# Substitutions in a nanobody designed against a lipoyl-binding domain

Target, a lipoyl-binding domain-containing protein from Actinomycetota: MAREVPRFVEPGASVAAGSLIAPMPGTVVRVAVEEGEAVTAGDVVLVLEAMKMEHTVTAPQDGVVVEINARQGQTVDGGYVLAVLAAGEQS

Starting nanobody (VHH): QVQLVESGGGLVQAGGSLRLSCAASGFTSEPIIEAWYRQAPGKEREWVAAIVLILDSIKYADSVKGRFTISRDNAKNTVYLQMNSLKPEDTAVYYCYVKDYNNYWGQGTQVTVSA

The site centered on target Val66, Val81, Val84, Ala86 and Ala87, with acidic Glu35 and Glu67 alongside. All three nanobody CDR loops and several framework residues contacted the target. Numbering is sequential along each chain, without an antibody scheme.

All structures and outcomes here were computed, and none was measured. Each variant was made from, and compared with, the best design so far, called the template.

## V52I+I54Y+Y101V

Nanobody Val52 and Ile54 (CDR2) packed against target Val84 and Val81, respectively, and Tyr101 (CDR3) against target Ala16. The variant's predicted binding was judged far worse. No reliable complex emerged. The larger CDR2 side chains may have crowded the valines, although no substitution was isolated.

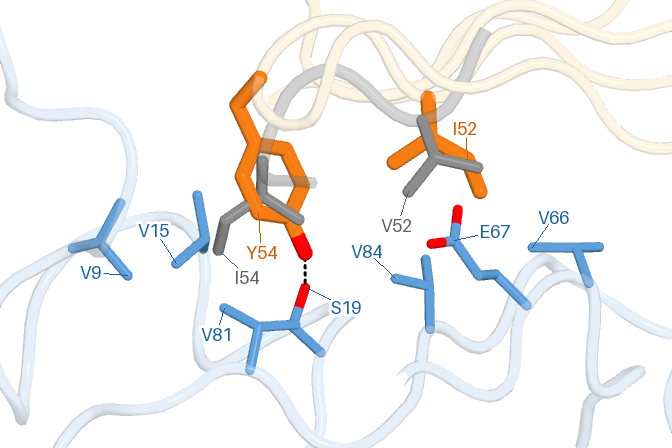
I54Y and V52I near target Val81 and Val84, with old side chains gray, new ones orange and target residues blue. These views use one predicted model apiece and draw its polar contacts as dashes; the description keeps to bonds found in a majority of the models.

## V52P

This substitution altered only nanobody Val52, which rested on target Val84. It was predicted to be strongly detrimental to binding. The variant could not be placed with confidence. Proline lacks an amide hydrogen and restricts the backbone, so it may have distorted CDR2.

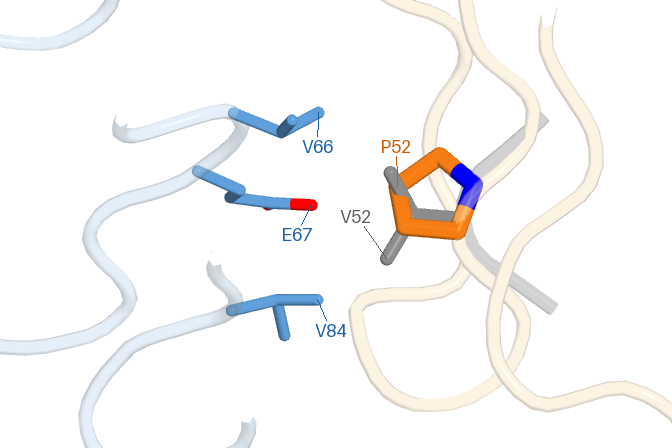
V52P overlaid on the template's pose, with target Val66, Glu67 and Val84.

## I54L

Nanobody Ile54 lay against target Val81. Leucine left predicted binding about where it was. It kept that contact, suggesting that either aliphatic isomer suited this nonpolar spot. Ile54 was retained.

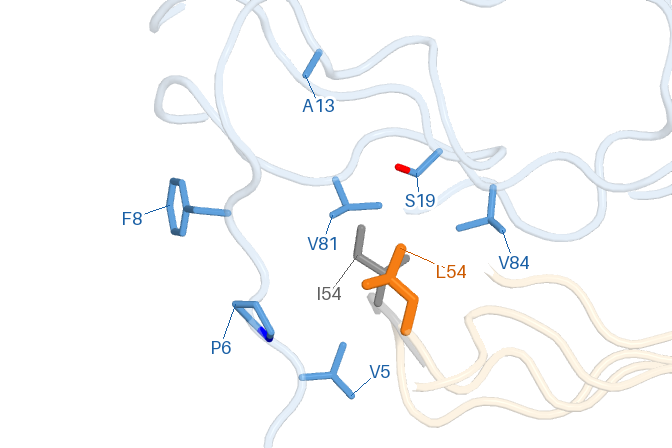
I54L with target Val81, Val84 and neighboring residues.

## I32D+I33L+K99Q

In CDR1, Ile32 only grazed target Ser19, while Ile33 packed on target Val84 and Ala86. In CDR3, Lys99 skimmed target Ala17, Gly18 and Leu85. Predicted binding improved, and the variant became the template.

Asp32 hydrogen-bonded to target Ser19 and contacted Ala16, and Leu33 added target Val66 to its partners. Gln99 lay against target Ala17 and hydrogen-bonded to the Leu85 backbone. Elsewhere, nanobody Asp100 formed a main-chain hydrogen bond with target Ala17, Asn103 bonded to target Gln61, and Trp105 lost contact with target Ala87. Turning marginal contacts into hydrogen bonds probably helped, but no single substitution could be credited.

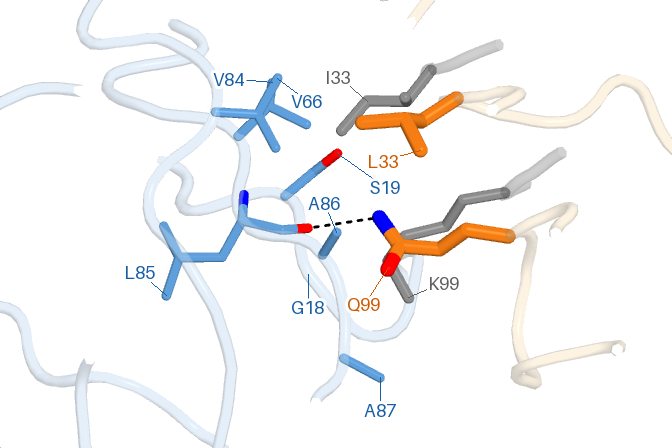
K99Q and I33L with target Val66, Val84, Leu85 and Ala86.

## S57G

Ser57 in CDR2 hydrogen-bonded to target Glu67. The glycine variant's predicted binding was judged worse than the template's. Gly57 scarcely reached Glu67, suggesting that the hydroxyl had been a useful partner for the carboxylate.

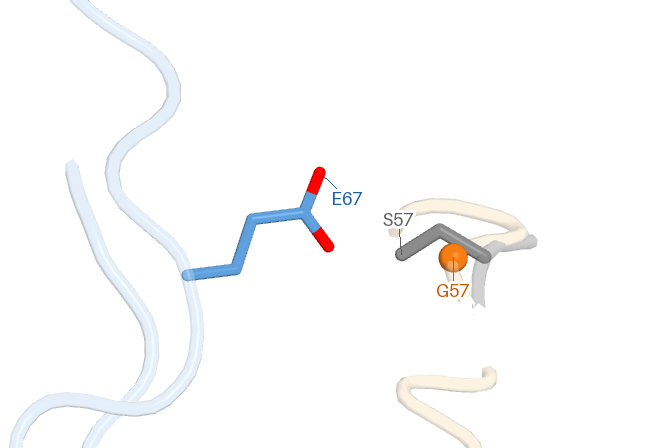
S57G beside target Glu67.

## N103D

Asn103 in CDR3 hydrogen-bonded to target Gln61 and packed on Ala87. The substitution was predicted to benefit binding and was carried forward.

Asp103 itself hardly touched either residue. Nanobody Asp32 gained a hydrogen bond to the target Ala16 backbone, Gln99 met Ala16, and Trp105 traded target Gln90 for Ala87. Meanwhile, Leu33 lost target Val84 and Asp100 lost its bond to target Ala17. The benefit may have come from this resettling, as the local contacts did not explain it.

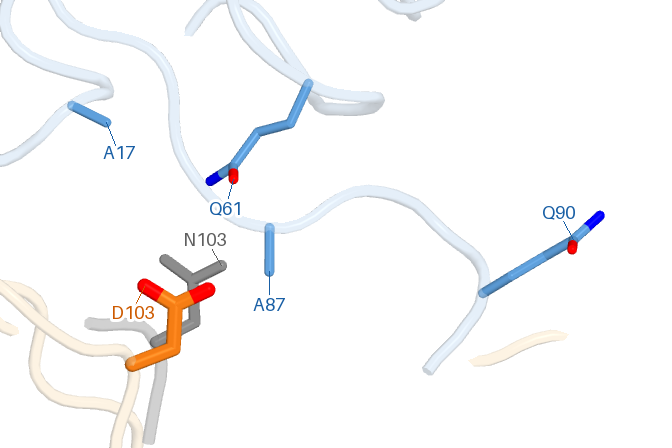
N103D with target Gln61, Ala87 and Gln90.

## S57V+D103W

Nanobody Ser57 donated a hydrogen bond to target Glu67, while Asp103 sat at the fringe of target Gln61 and Ala87. The pair shifted predicted binding sharply for the worse.

Val57 lay against Glu67 without bonding, and Trp103 packed on Gln61. Nanobody Lys59 exchanged packing for a salt bridge with Glu67, but Asp32 lost its bond to the target Ala16 backbone and Glu44 its contact with target Glu89. The lost hydrogen bonds plausibly outweighed the gains.

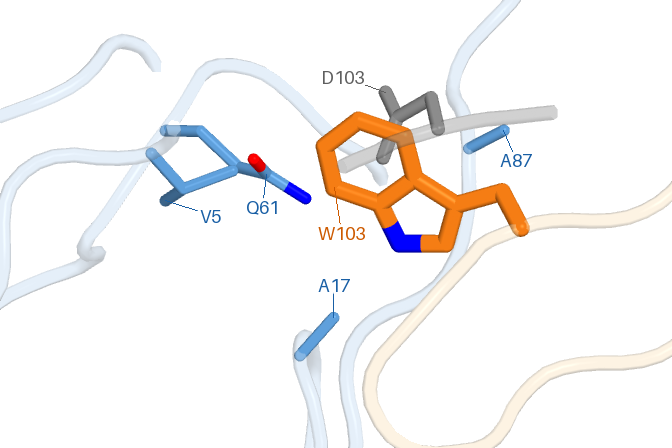
D103W with target Ala17, Gln61 and Ala87.

## D32G

Nanobody Asp32 packed on target Ala16 and hydrogen-bonded to its backbone and to Ser19. Predicted binding was reduced with glycine. Gly32 only brushed Ala16. New bonds from nanobody Gln99 and Asp100 to the backbone of target Gly18 and Ala17, respectively, apparently did not make up for the missing carboxylate.

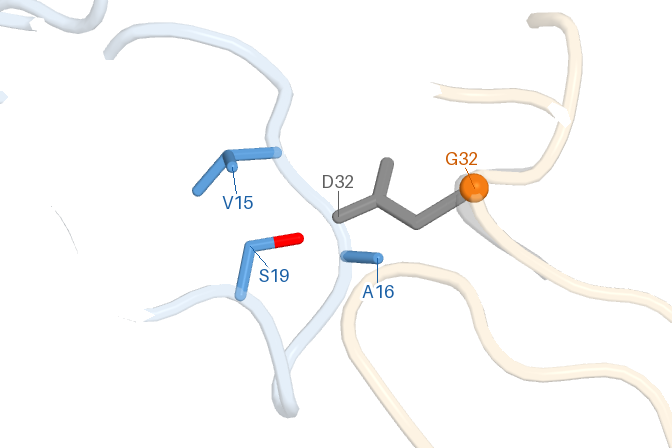
D32G with target Val15, Ala16 and Ser19.

## D100G+Y101L

In CDR3, Asp100 made slight contact with target Ala16, and Tyr101 with target Ser14, Val15 and Ala16. The variant's predicted binding was judged better, making it the template. Gly100 remained peripheral, whereas Leu101 packed on Ser14. Shedding a poorly engaged charge or fitting a smaller side chain against the loop may have helped; the two effects were not separated.

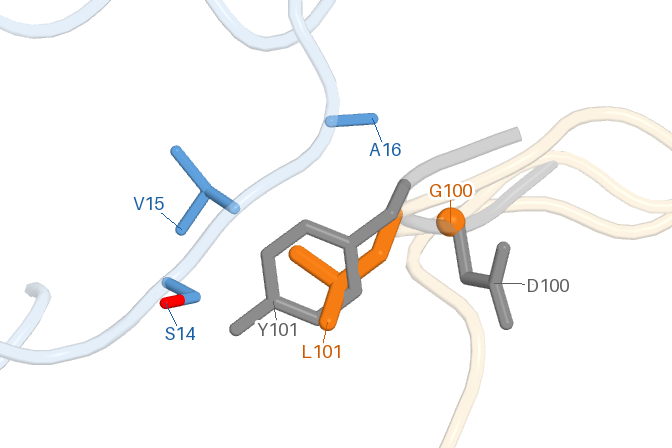
Y101L and D100G with target Ser14, Val15 and Ala16.

## V52L+L101N

Nanobody Val52 contacted target Val84, and Leu101 contacted target Ser14. The combination was predicted to be highly detrimental to binding. No dependable binding mode was found. Leucine may have been too long for the space beside Val84, though Asn101 could also have contributed.

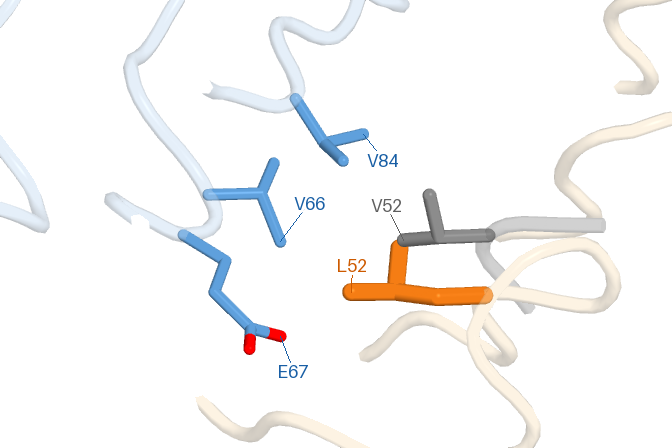
V52L with target Val66, Glu67 and Val84.

## L33E

Nanobody Leu33 sat against target Val66 and Ala86. Glutamate moved predicted binding far in the unfavorable direction. The complex was no longer confidently modelled, probably because burying a carboxylate against these nonpolar side chains would be costly.

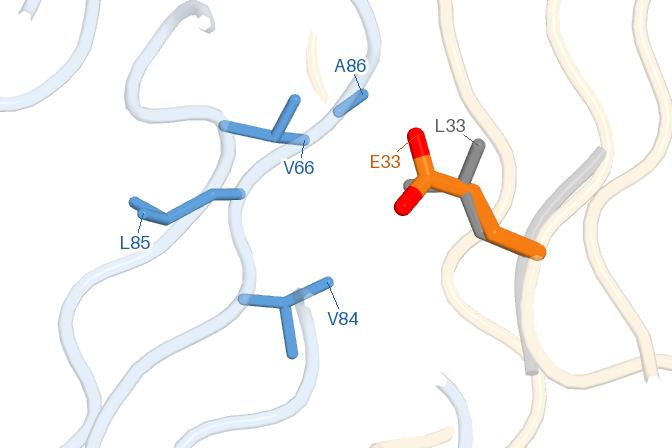
L33E overlaid on the template's pose, with target Val66, Val84 and Ala86.

## L101H

Nanobody Leu101 packed on target Ser14. Predicted binding with histidine was essentially unchanged. His101 hydrogen-bonded to Ser14 instead, suggesting that this serine accepted polar and nonpolar partners alike. Leu101 was kept.

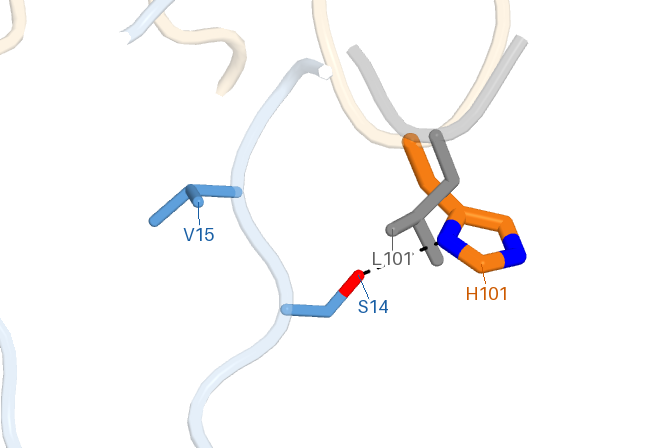
L101H with target Ser14 and Val15.

## D56E+G100F

Asp56 in CDR2 only just reached target Arg7, as Gly100 did target Ala16. The variant's predicted binding was judged worse. Glu56 grazed target Arg3, and Phe100 grazed Val15 and Ala16, so neither larger side chain found a firm partner. Nanobody Tyr97 gained a hydrogen bond to the target Ala87 backbone, and the contacts offered no clear cause for the decline.

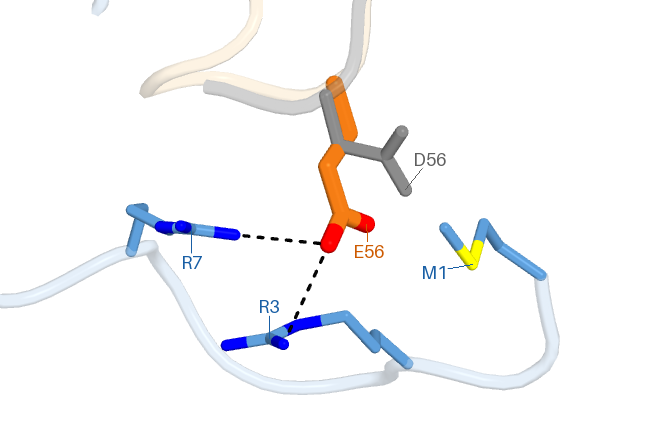
D56E with target Met1, Arg3 and Arg7.

## V52E+L101G

Nanobody Val52 and Leu101 rested on target Val84 and Ser14, respectively. Replacing both was expected to be severely detrimental to binding. No trustworthy pose resulted. Glutamate would bring charge to a hydrophobic patch near acidic target Glu67, and glycine would remove the packing on Ser14; either could have mattered.

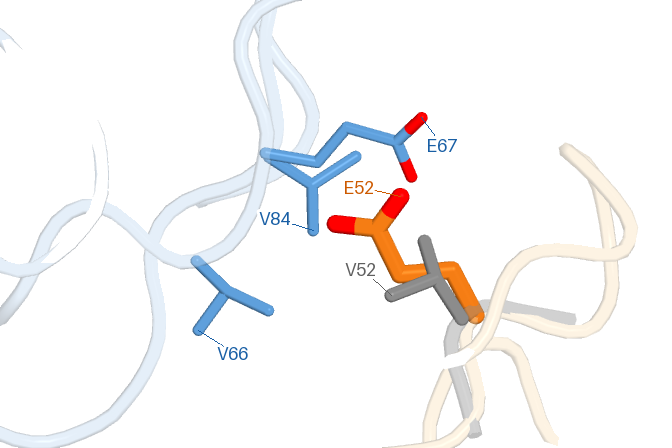
V52E overlaid on the template's pose, with target Val66, Glu67 and Val84.

## L55Q+Q99W+D103Y

Leu55 in CDR2 packed against target Arg7, Glu67, Asn69, Val81 and Val84. Nanobody Gln99 contacted target Ala16 and bonded to the Leu85 backbone, while Asp103 skimmed target Gln61. Together, the substitutions shifted predicted binding very unfavorably. The variant's placement was uncertain. Making the well-surrounded leucine polar and putting an indole in place of the bonded amide were both plausible causes.

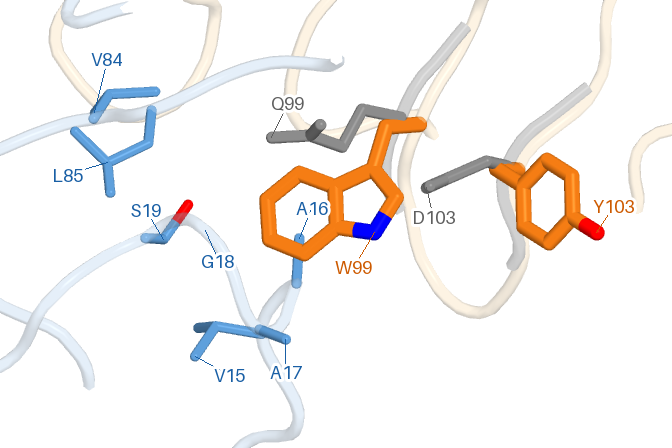
Q99W and D103Y overlaid on the template's pose, with target Ala16, Ser19 and Leu85.

## D32L+V52T+D56N

Nanobody Asp32 packed on target Val15 and Ala16 and bonded to Ser19 and the Ala16 backbone. Val52 met target Val84, and Asp56 lay marginally near target Arg7. Predicted binding was greatly reduced, and no credible complex was obtained. Leucine could not supply the aspartate's hydrogen bonds, and threonine would place a hydroxyl by Val84, but their shares in the loss were unresolved.

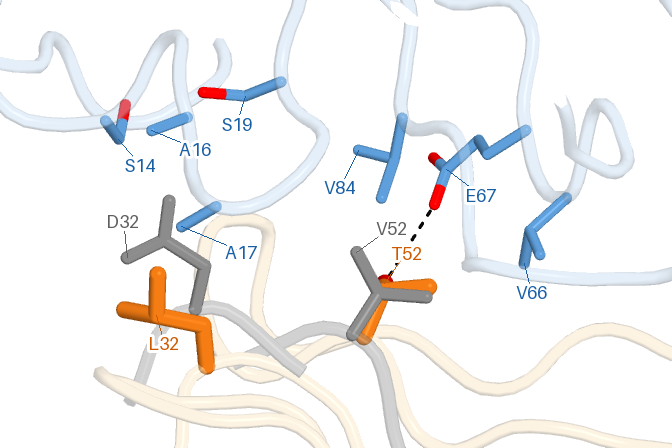
D32L and V52T with target Ala16, Ser19 and Val84.

## Y97R+G100E

Tyr97 in CDR3 packed on target Ala87, and Gly100 lightly touched target Ala16. The variant's predicted binding was judged far worse. It lacked a well-defined pose. Both substitutions put charge beside an alanine, and losing the aromatic surface against Ala87 may have added to the cost.

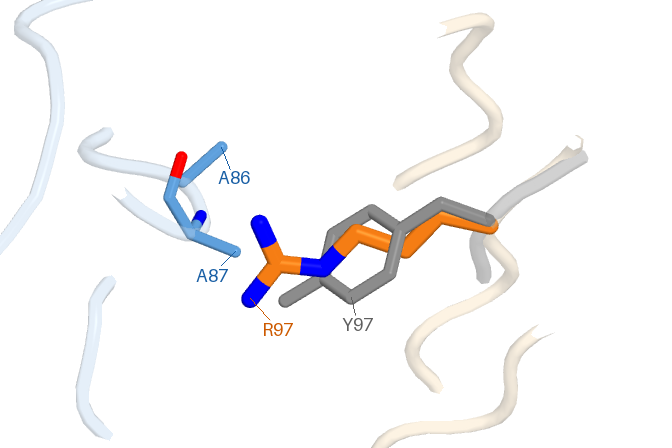
Y97R overlaid on the template's pose, with target Ala86 and Ala87.

## S57T+G100Y+L101Y

Nanobody Ser57 bonded to target Glu67, Gly100 grazed target Ala16, and Leu101 packed on target Ser14. The combination was predicted to be detrimental to binding.

Thr57 kept the Glu67 bond and added packing, Tyr101 both packed on and bonded to Ser14, and Tyr100 stayed peripheral. Nanobody Tyr97 also gained contact with target Ala86 and a bond to the Ala87 backbone. These added contacts did not explain the decline, although, like the Phe100 variant, this one carried a largely unused ring at position 100.

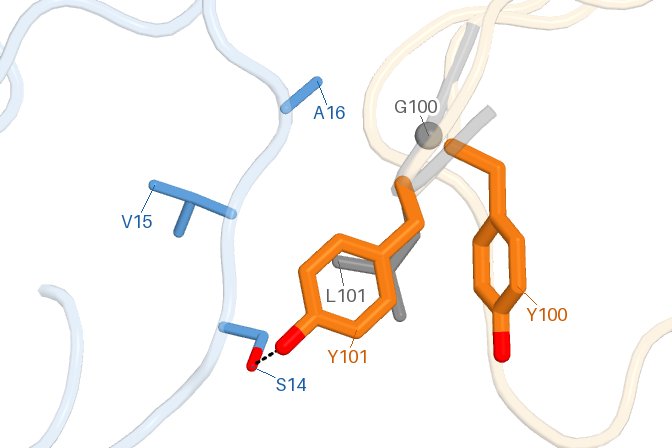
L101Y and G100Y with target Ser14, Val15 and Ala16.

## Final design

The best design carried I32D+I33L+K99Q+D100G+Y101L+N103D. It had a confidently modelled interface and was predicted to bind far better than the starting nanobody.

Final sequence: QVQLVESGGGLVQAGGSLRLSCAASGFTSEPDLEAWYRQAPGKEREWVAAIVLILDSIKYADSVKGRFTISRDNAKNTVYLQMNSLKPEDTAVYYCYVQGLNDYWGQGTQVTVSA

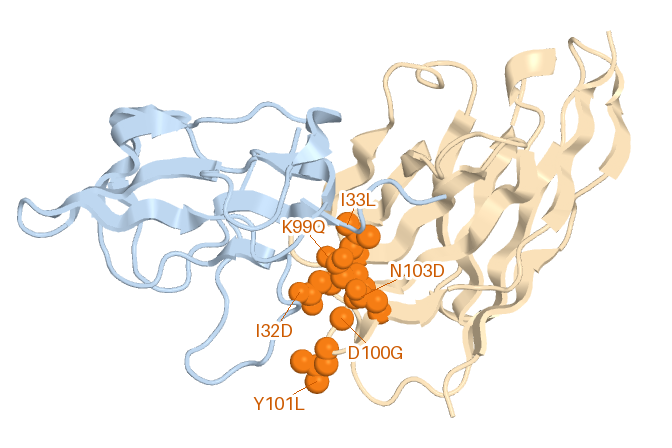
The final complex, with the target pale blue, the nanobody pale orange and side chains that differ from the start as orange spheres.

## What the predictions favored

The predictions favored aliphatic side chains over the target's valines and Ala86: nanobody Leu33, Val52, Leu55, and Ile or Leu at 54. Every variant that replaced Val52 fared far worse, although only proline was tested alone. Nanobody Trp47 covered target Val64 and Val66, while Tyr37, Tyr97 and Trp105 met target Ala87.

Around this core, the predictions favored compact hydrogen-bonding side chains: Asp32 for target Ser19 and the Ala16 backbone, Ser57 for target Glu67, and Gln99 for the target Leu85 backbone. Nanobody Lys59 paired with target Glu35 and Arg45 bonded to target Gln90, though neither was varied.

In CDR3, the favored combination was Gly100, Leu or His at 101, and Asp103, with the last preferred to asparagine despite little direct contact. The predictions argued against charge on the hydrophobic patch, proline at 52, and removing the hydrogen-bonding groups at 32 or 57. Aromatic rings at 100 or 103 also appeared unfavorable, but were tried only alongside other substitutions.